# Editing an antibody Fv against a phage tail assembly chaperone

The target was a tail assembly chaperone, or possibly one domain of it, from an unclassified member of the Caudoviricetes, the tailed phages.

Target sequence: MANKRTEVAENTMDSGIGEFMVGGKPRTLKFTAAARYRLFLNIPQDEIQNYIASESFKITALSLLLYGKEYVGKTVDEVLERFEDDELMDTEMEIIVGWVRQRTINFMLKEAEEVSKMLEQVMPRATELNNTLIGSQDSISKK

Starting Fv: VH: QVQLQQSGPELEKPGASVKISCKASGYTLTFDQLNWVKQSHGKSLEWIGLIDAYLDYISYNQKFRGKATLTVDKSSSTAYMDLLSLTSEDSAVYFCARFPNVLVKESYWGSGTPVTVSS VL: DIELTQSPAIMSASPGEKVTMTCSASSSVKSLHWYQQKSGTSPKRWIYDTSNRDSGVPGRFSGSGSGNSYSLTISSVEAEDDATYYCQQYTSDSSTFGSGTKVEIK

Structure prediction before any mutation:
Amino acid sequence: MANKRTEVAENTMDSGIGEFMVGGKPRTLKFTAAARYRLFLNIPQDEIQNYIASESFKITALSLLLYGKEYVGKTVDEVLERFEDDELMDTEMEIIVGWVRQRTINFMLKEAEEVSKMLEQVMPRATELNNTLIGSQDSISKK
Amino acid sequence: QVQLQQSGPELEKPGASVKISCKASGYTLTFDQLNWVKQSHGKSLEWIGLIDAYLDYISYNQKFRGKATLTVDKSSSTAYMDLLSLTSEDSAVYFCARFPNVLVKESYWGSGTPVTVSS
Amino acid sequence: DIELTQSPAIMSASPGEKVTMTCSASSSVKSLHWYQQKSGTSPKRWIYDTSNRDSGVPGRFSGSGSGNSYSLTISSVEAEDDATYYCQQYTSDSSTFGSGTKVEIK
């Protein structure tokens, strides 16, 4: 196995492409920026963390990745029926959703880091305050 | 906050047409379905149809084909319903509504647009 | 083309009574929803996916059923429960509402 740092399986440079088993058959799935945007469409900001852990997130993520645009307007019952038709197994679902969750969390942490960096650049007075608080902010926002 | 803001009451003569608007705010209509529902005074709710602004798809209750026409202006996030050839039986309150789906988890209803058709 | 038949059309109850109303589907459905509508207002989703109370719905309301037979029960009615209750089934292509059950609290 290559070095774990240099061979991160999900690779931030691979644009969110992964290979999975779906109904016992191999499939390539793409978790694009557009899919990520749709996944959080109409989710209030104060509910995002609870949503990511929820069953609702799991069903929506699987629908977007497996079935795409045509299933955006489907009911949860219609999506669950399609899961049964495709013989999608619990273990397959958990692997795909785990991948989506990890990429989502990584994206959110990167965005928080970029905002913090931008505030340092725009607010010179904040630089001195930020240096005083960076110990606590770094321990929170690191990685 | 998500809101479905409907146009105000209409008073029309038989044979006229009316256009009712439903403006969505607090979310993007372009990725959503919007339903229209009729309620005559003292009567139950009747589903008229839906428009899916994302798939450019419209489905009508057969009873309302030729009576109602659904459109959407994506740039203003506003849906419209035209009612044609009005009769007294078209007098009702008309609602726009969002029923939950895999993408949109919550139910929202407009406040209703009363339409009165008087001779 | 699913039809939803509600029963009874109208009922009266005194405060504290248990009330049960039914919704019968012409063919089997996966889940059914209930709305409360008070006079002069928009319908408000009350019970979703057969048995889940929406936010703010009192615990005295419960839904049950499967297939083509569903019910809404109020364990001990209160004056504020005076309203019309509608069942609903929908897909991505269509929706059907029941005819409604008017509950009058006396």

The site combined helical surfaces with a loop running from Val72 to Thr75. It offered nonpolar side chains (Tyr37, Leu41, Ile59, Val79), basic ones (Arg38, Lys69, Lys74) and an acidic pair (Asp77, Glu78).

Binder residues are marked VH or VL, and residues without a chain label belong to the target. Numbering runs sequentially along each chain and follows no antibody scheme. All structures and binding effects described here were predicted by computation, and none was measured.

## 1. VH p.Leu55Ala

Bearing the VH p.Leu55Ala edit, the binder was predicted to bind with about unchanged strength. In CDR-H2, VH Leu55 had rested against Lys69, whereas alanine made no lasting contact. Elsewhere, VH Val102 gained packing with Lys74, and VH Lys105 lost its hydrogen bond to Ser56. The leucine contact seemed either minor or readily compensated. The starting Fv remained the working design.

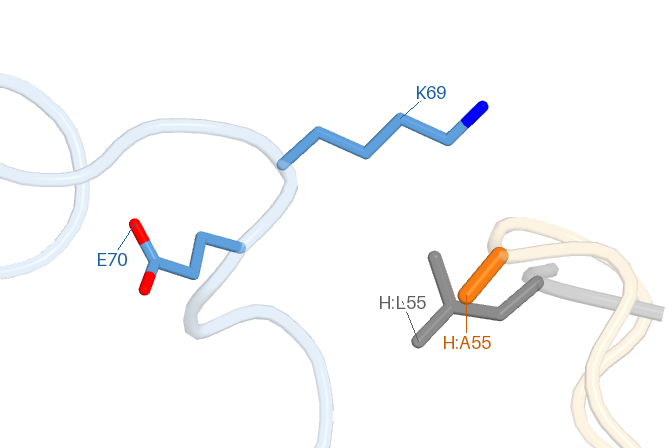
VH p.Leu55Ala is shown with Lys69 and Glu70, the old side chain in gray, the new one in orange and target residues in blue. Only one of the repeated predictions is pictured each time, with dashes for its possible hydrogen bonds; the discussion ignores those that don't recur across predictions.

## 2. VH p.Asp52Asn

Versus the working design, VH p.Asp52Asn bound better in the model. VH Asp52, in CDR-H2, had only grazed Gly73, while asparagine formed a hydrogen bond to the backbone of Val72. VH Gln33 also settled against Gly73, and VH Leu103 lost its packing with Val72.

Asparagine is close to aspartate in size, but it is neutral and can donate a hydrogen bond, which probably suited the loop's exposed backbone. The edit was carried forward.

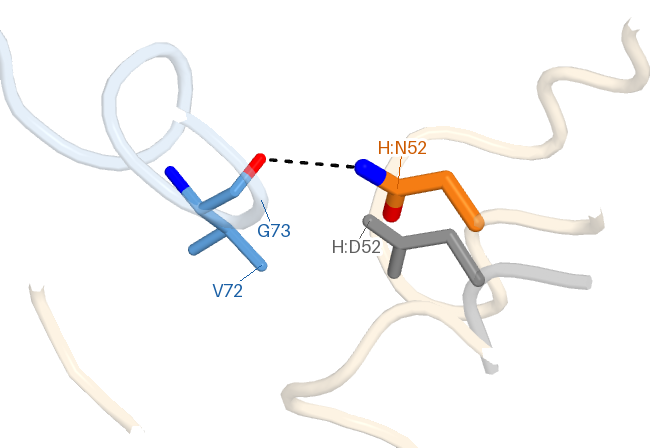
VH p.Asp52Asn is shown with target Val72 and Gly73.

## 3. VL p.Tyr90Glu

VL p.Tyr90Glu yielded a binder predicted to grip the target far less firmly than the working design. VL Tyr90, in CDR-L3, had lain against Thr75, which glutamate scarcely reached. Replacing a broad aromatic surface with a flexible, charged chain probably cost packing and may have placed an acid unfavorably near the target's acidic pair. The edit was dropped.

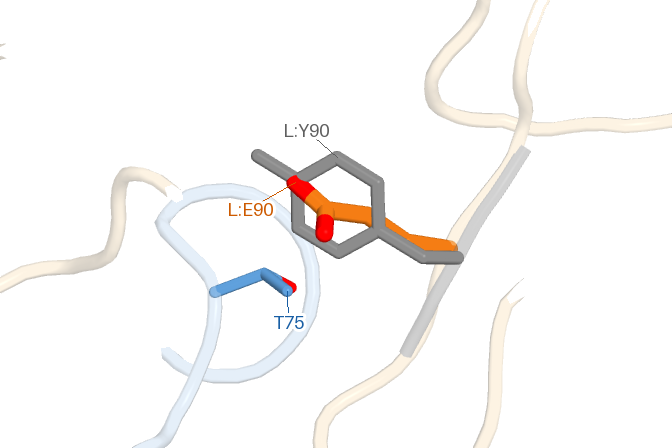
VL p.Tyr90Glu is shown with target Thr75.

## 4. VH p.Tyr27Leu

With VH p.Tyr27Leu, computed binding was essentially unaffected. In the working design, VH Tyr27 of CDR-H1 only brushed Asn42, and leucine fitted against it more closely. A nonpolar contact with a polar amide may simply have been worth little. Tyrosine stayed.

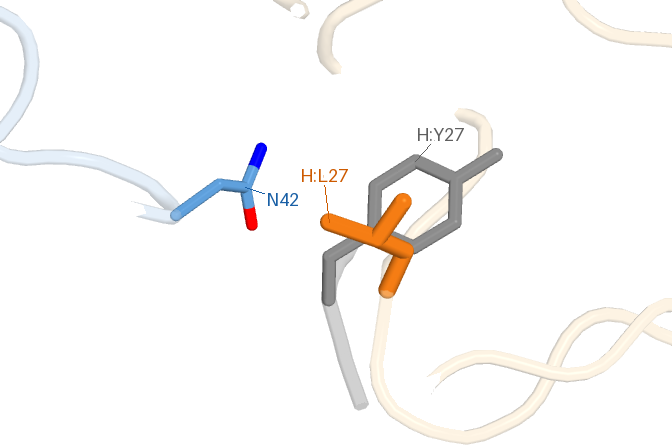
VH p.Tyr27Leu is shown with target Asn42.

## 5. VH p.Tyr54Glu

Carrying VH p.Tyr54Glu, the binder was predicted to bind more strongly. VH Tyr54, in CDR-H2, had hydrogen-bonded to Arg38 and leaned on Lys69 and Val72. Glutamate preserved that packing and formed a salt bridge with Arg38. A negative charge apparently suited this basic patch, and the side chain was long enough to keep its neighbors. This candidate became the working design.

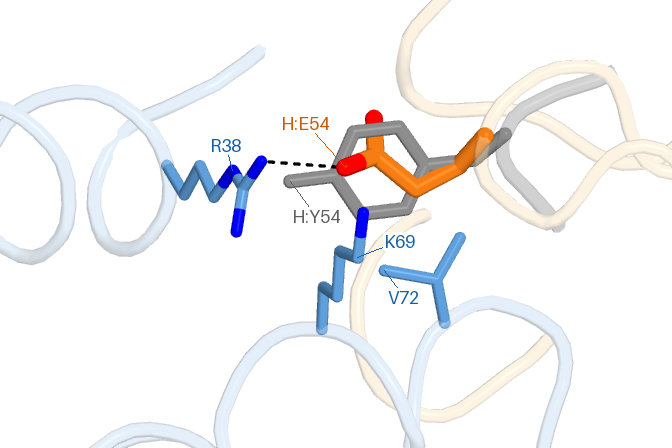
VH p.Tyr54Glu is shown with target Arg38, Lys69 and Val72.

## 6. VH p.Asn101Thr

Against the working design, VH p.Asn101Thr bound about equally well in the prediction. Asparagine and threonine both sat against Gly73 from this CDR-H3 position, so either small polar residue seemed adequate. This candidate was not adopted.

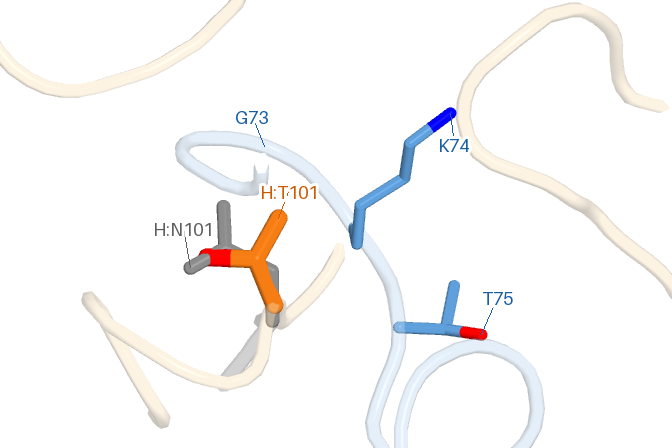
VH p.Asn101Thr is shown with target Gly73, Lys74 and Thr75.

## 7. VH p.Thr28Pro/p.Asn101Thr

VH p.Thr28Pro/p.Asn101Thr gave a binder expected to hold the target more firmly than the working design. Neither threonine nor proline at VH position 28, in CDR-H1, kept in touch with the target, and VH Thr101 retained the Gly73 contact. VH Tyr27 gained packing with Leu41, while VH Glu54 lost its salt bridge to Arg38 and VH Val102 lost contact with Tyr71.

Because VH p.Asn101Thr alone had changed little, the gain pointed to the proline, by itself or in combination. Proline restricts the backbone and may have held CDR-H1 in a useful shape. Both edits were carried forward.

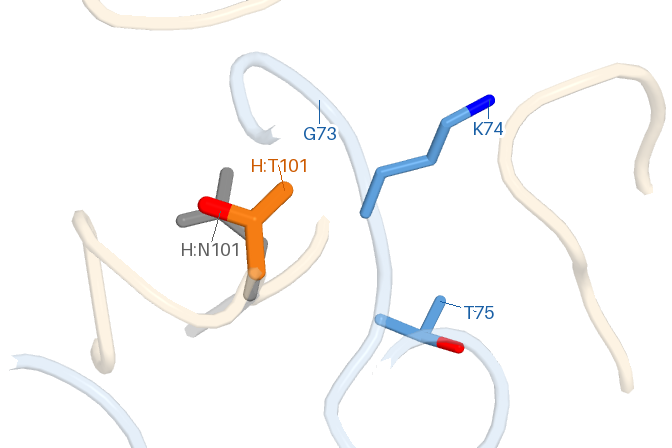
VH p.Asn101Thr is shown beside target Gly73, Lys74 and Thr75.

## 8. VL p.Ser92Thr

With VL p.Ser92Thr, predicted binding suffered. VL Ser92, in CDR-L3, had packed against Lys74 and hydrogen-bonded to both Lys74 and Glu78. Threonine kept the packing and the side-chain and backbone bonds to Glu78, but exchanged the Lys74 bond for one to the Gly73 backbone. Its added methyl group may have turned the hydroxyl away from a better arrangement. Serine was retained.

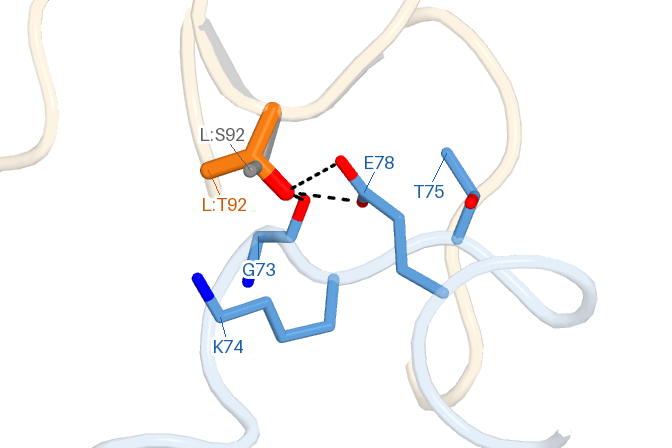
VL p.Ser92Thr is shown with target Gly73, Lys74, Thr75 and Glu78.

## 9. VH p.Tyr27Gly/VL p.Ser92Asp

Bearing VH p.Tyr27Gly/VL p.Ser92Asp, the binder was predicted to bind far less strongly. Glycine gave up the tyrosine's contact with Leu41, and nearby VH Phe31 came away from Tyr37, Arg38 and Leu41. VL Asp92 packed against Lys74 and Glu78 and formed a salt bridge with the lysine, but it lost serine's hydrogen bonds to Glu78 and put a like charge beside that residue.

A loosened CDR-H1 and charge repulsion were both plausible causes, though neither edit was tested alone. Both were discarded.

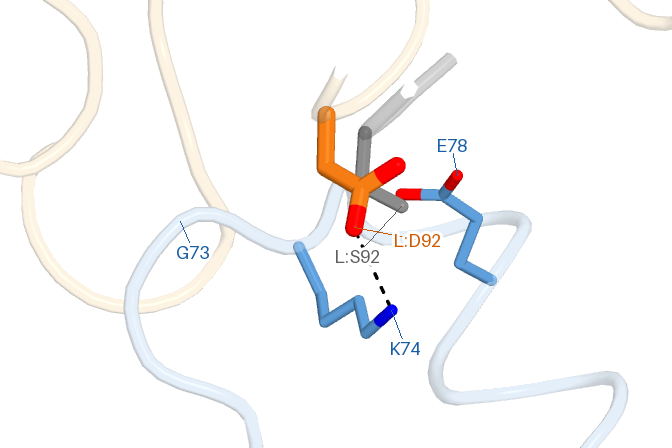
VL p.Ser92Asp is shown with target Gly73, Lys74 and Glu78.

## 10. VH p.Gln33Pro

Compared with the working design, VH p.Gln33Pro was modelled to bind about as well. Proline lay against Gly73 just as VH Gln33 of CDR-H1 had, suggesting that this contact did not require an amide. The working design kept glutamine.

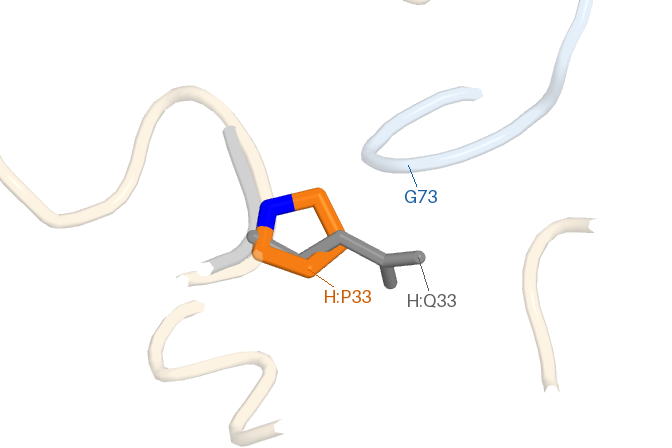
VH p.Gln33Pro is shown with target Gly73.

## 11. VH p.Gln33Asn

VH p.Gln33Asn produced a binder whose computed grip was about as firm as that of the working design. The shorter amide replaced packing against Gly73 with a hydrogen bond to its backbone. VH Asp32 bonded to that backbone too, VH Glu54 regained its Arg38 salt bridge, and VH Lys105 bonded to Ser56. However, VH Asn52 lost its bond to Val72.

The new polar contacts brought no net benefit, perhaps because they were offset by that loss and by the cost of shedding water. The edit was set aside.

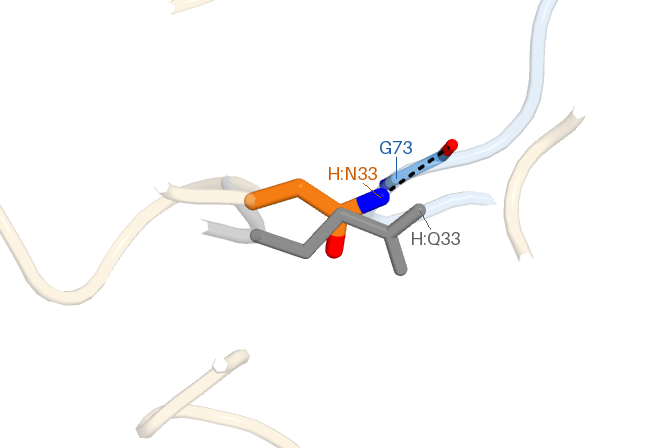
VH p.Gln33Asn is shown with target Gly73.

## 12. VH p.Gln33Pro/p.Glu54Asp

For VH p.Gln33Pro/p.Glu54Asp, modelled binding weakened. Proline again kept the Gly73 contact. In the working design, VH Glu54 lay against Lys69 and Val72 and formed a salt bridge with Lys69, whereas aspartate kept only the Lys69 packing. VH Leu103 shifted from Tyr71 to Val72, and VL Asp93 came near the like charge of Glu78.

Since the proline alone had been tolerated, the aspartate was the likelier cause. It has glutamate's charge but is one methylene shorter, and apparently lacked the reach. Neither edit was kept.

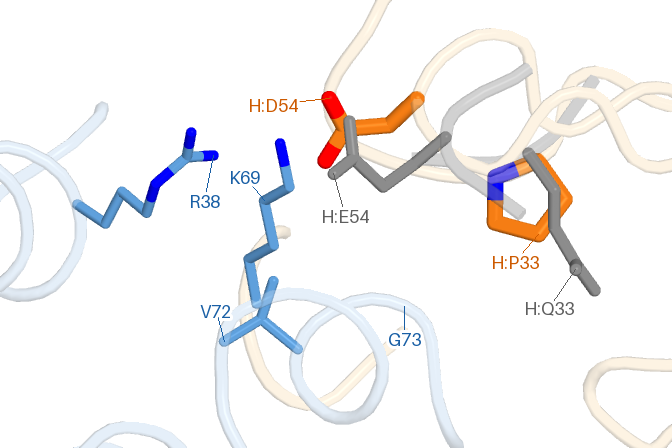
VH p.Gln33Pro/p.Glu54Asp is shown with target Arg38, Lys69, Val72 and Gly73.

## 13. VH p.Phe31Ile

With VH p.Phe31Ile in place, predicted binding strength was roughly unchanged. The ring of VH Phe31, in CDR-H1, had spanned Tyr37, Arg38 and Leu41, while isoleucine met only Leu41. The smaller footprint did not explain the even result, unless covering Leu41 was what mainly counted. Phenylalanine remained.

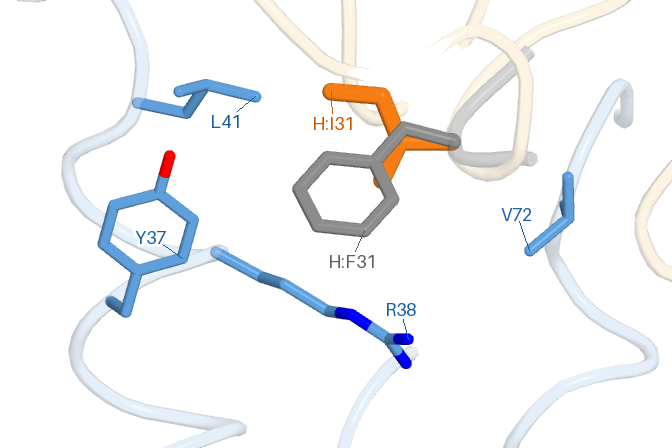
VH p.Phe31Ile is shown with target Tyr37, Arg38, Leu41 and Val72.

## 14. VH p.Val102Gly

Versus the working design, VH p.Val102Gly was predicted to bind far worse. VH Val102, in CDR-H3, had nestled among Ile59, Thr60, Val76 and Val79, with its backbone hydrogen-bonded to Thr60 and to the backbone of Lys74. With glycine, the Fv could not be placed reliably on the target, so no new contacts could be read. The edit probably removed a hydrophobic anchor and made the loop more mobile. It was rejected.

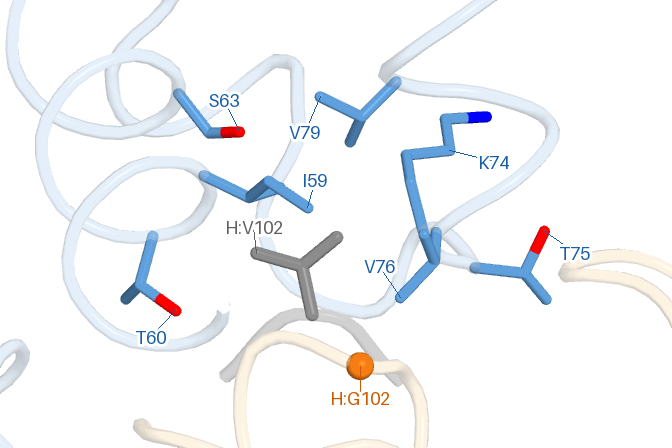
VH p.Val102Gly is shown with target Ile59, Thr60, Ser63, Lys74, Thr75, Val76 and Val79.

## The final design and what the target wants

Candidate 7 was the best overall, carrying VH p.Thr28Pro/p.Asp52Asn/p.Tyr54Glu/p.Asn101Thr. Its predicted binding was far better than that of the starting Fv, and its interface was modelled with confidence.

Final Fv: VH: QVQLQQSGPELEKPGASVKISCKASGYPLTFDQLNWVKQSHGKSLEWIGLINAELDYISYNQKFRGKATLTVDKSSSTAYMDLLSLTSEDSAVYFCARFPTVLVKESYWGSGTPVTVSS VL: DIELTQSPAIMSASPGEKVTMTCSASSSVKSLHWYQQKSGTSPKRWIYDTSNRDSGVPGRFSGSGSGNSYSLTISSVEAEDDATYYCQQYTSDSSTFGSGTKVEIK

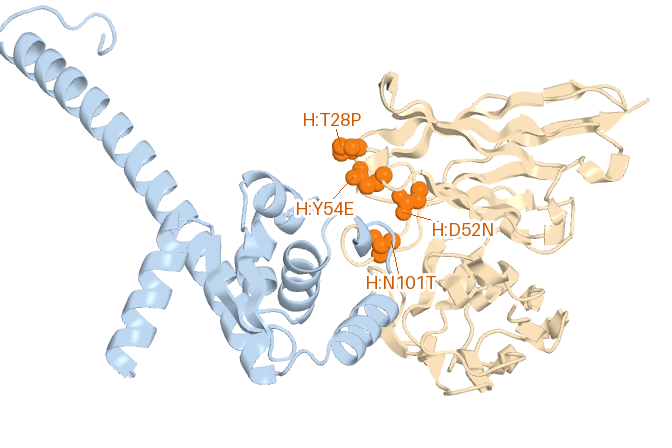
The whole final complex is shown with the target in pale blue, the binder in pale orange and the side chains changed from the start as orange spheres.

The predictions favored an interface built on a hydrophobic anchor at VH Val102, an aromatic ring at VL Tyr90 against Thr75, and a small hydroxyl at VL Ser92 between Lys74 and Glu78. In CDR-H2, they preferred a neutral hydrogen-bond donor at VH position 52 and, at VH position 54, an acid long enough to reach Arg38 or Lys69. Proline at VH position 28 appeared to help indirectly, at least alongside VH Thr101.

The single edits tried at VH positions 27, 31, 33, 55 and 101 made little computed difference. The predictions argued against glycine at VH position 102, glutamate at VL position 90, threonine at VL position 92 and, probably, a shorter acid at VH position 54. They also disfavored removing the side chain at VH position 27 while placing an aspartate at VL position 92, next to Glu78.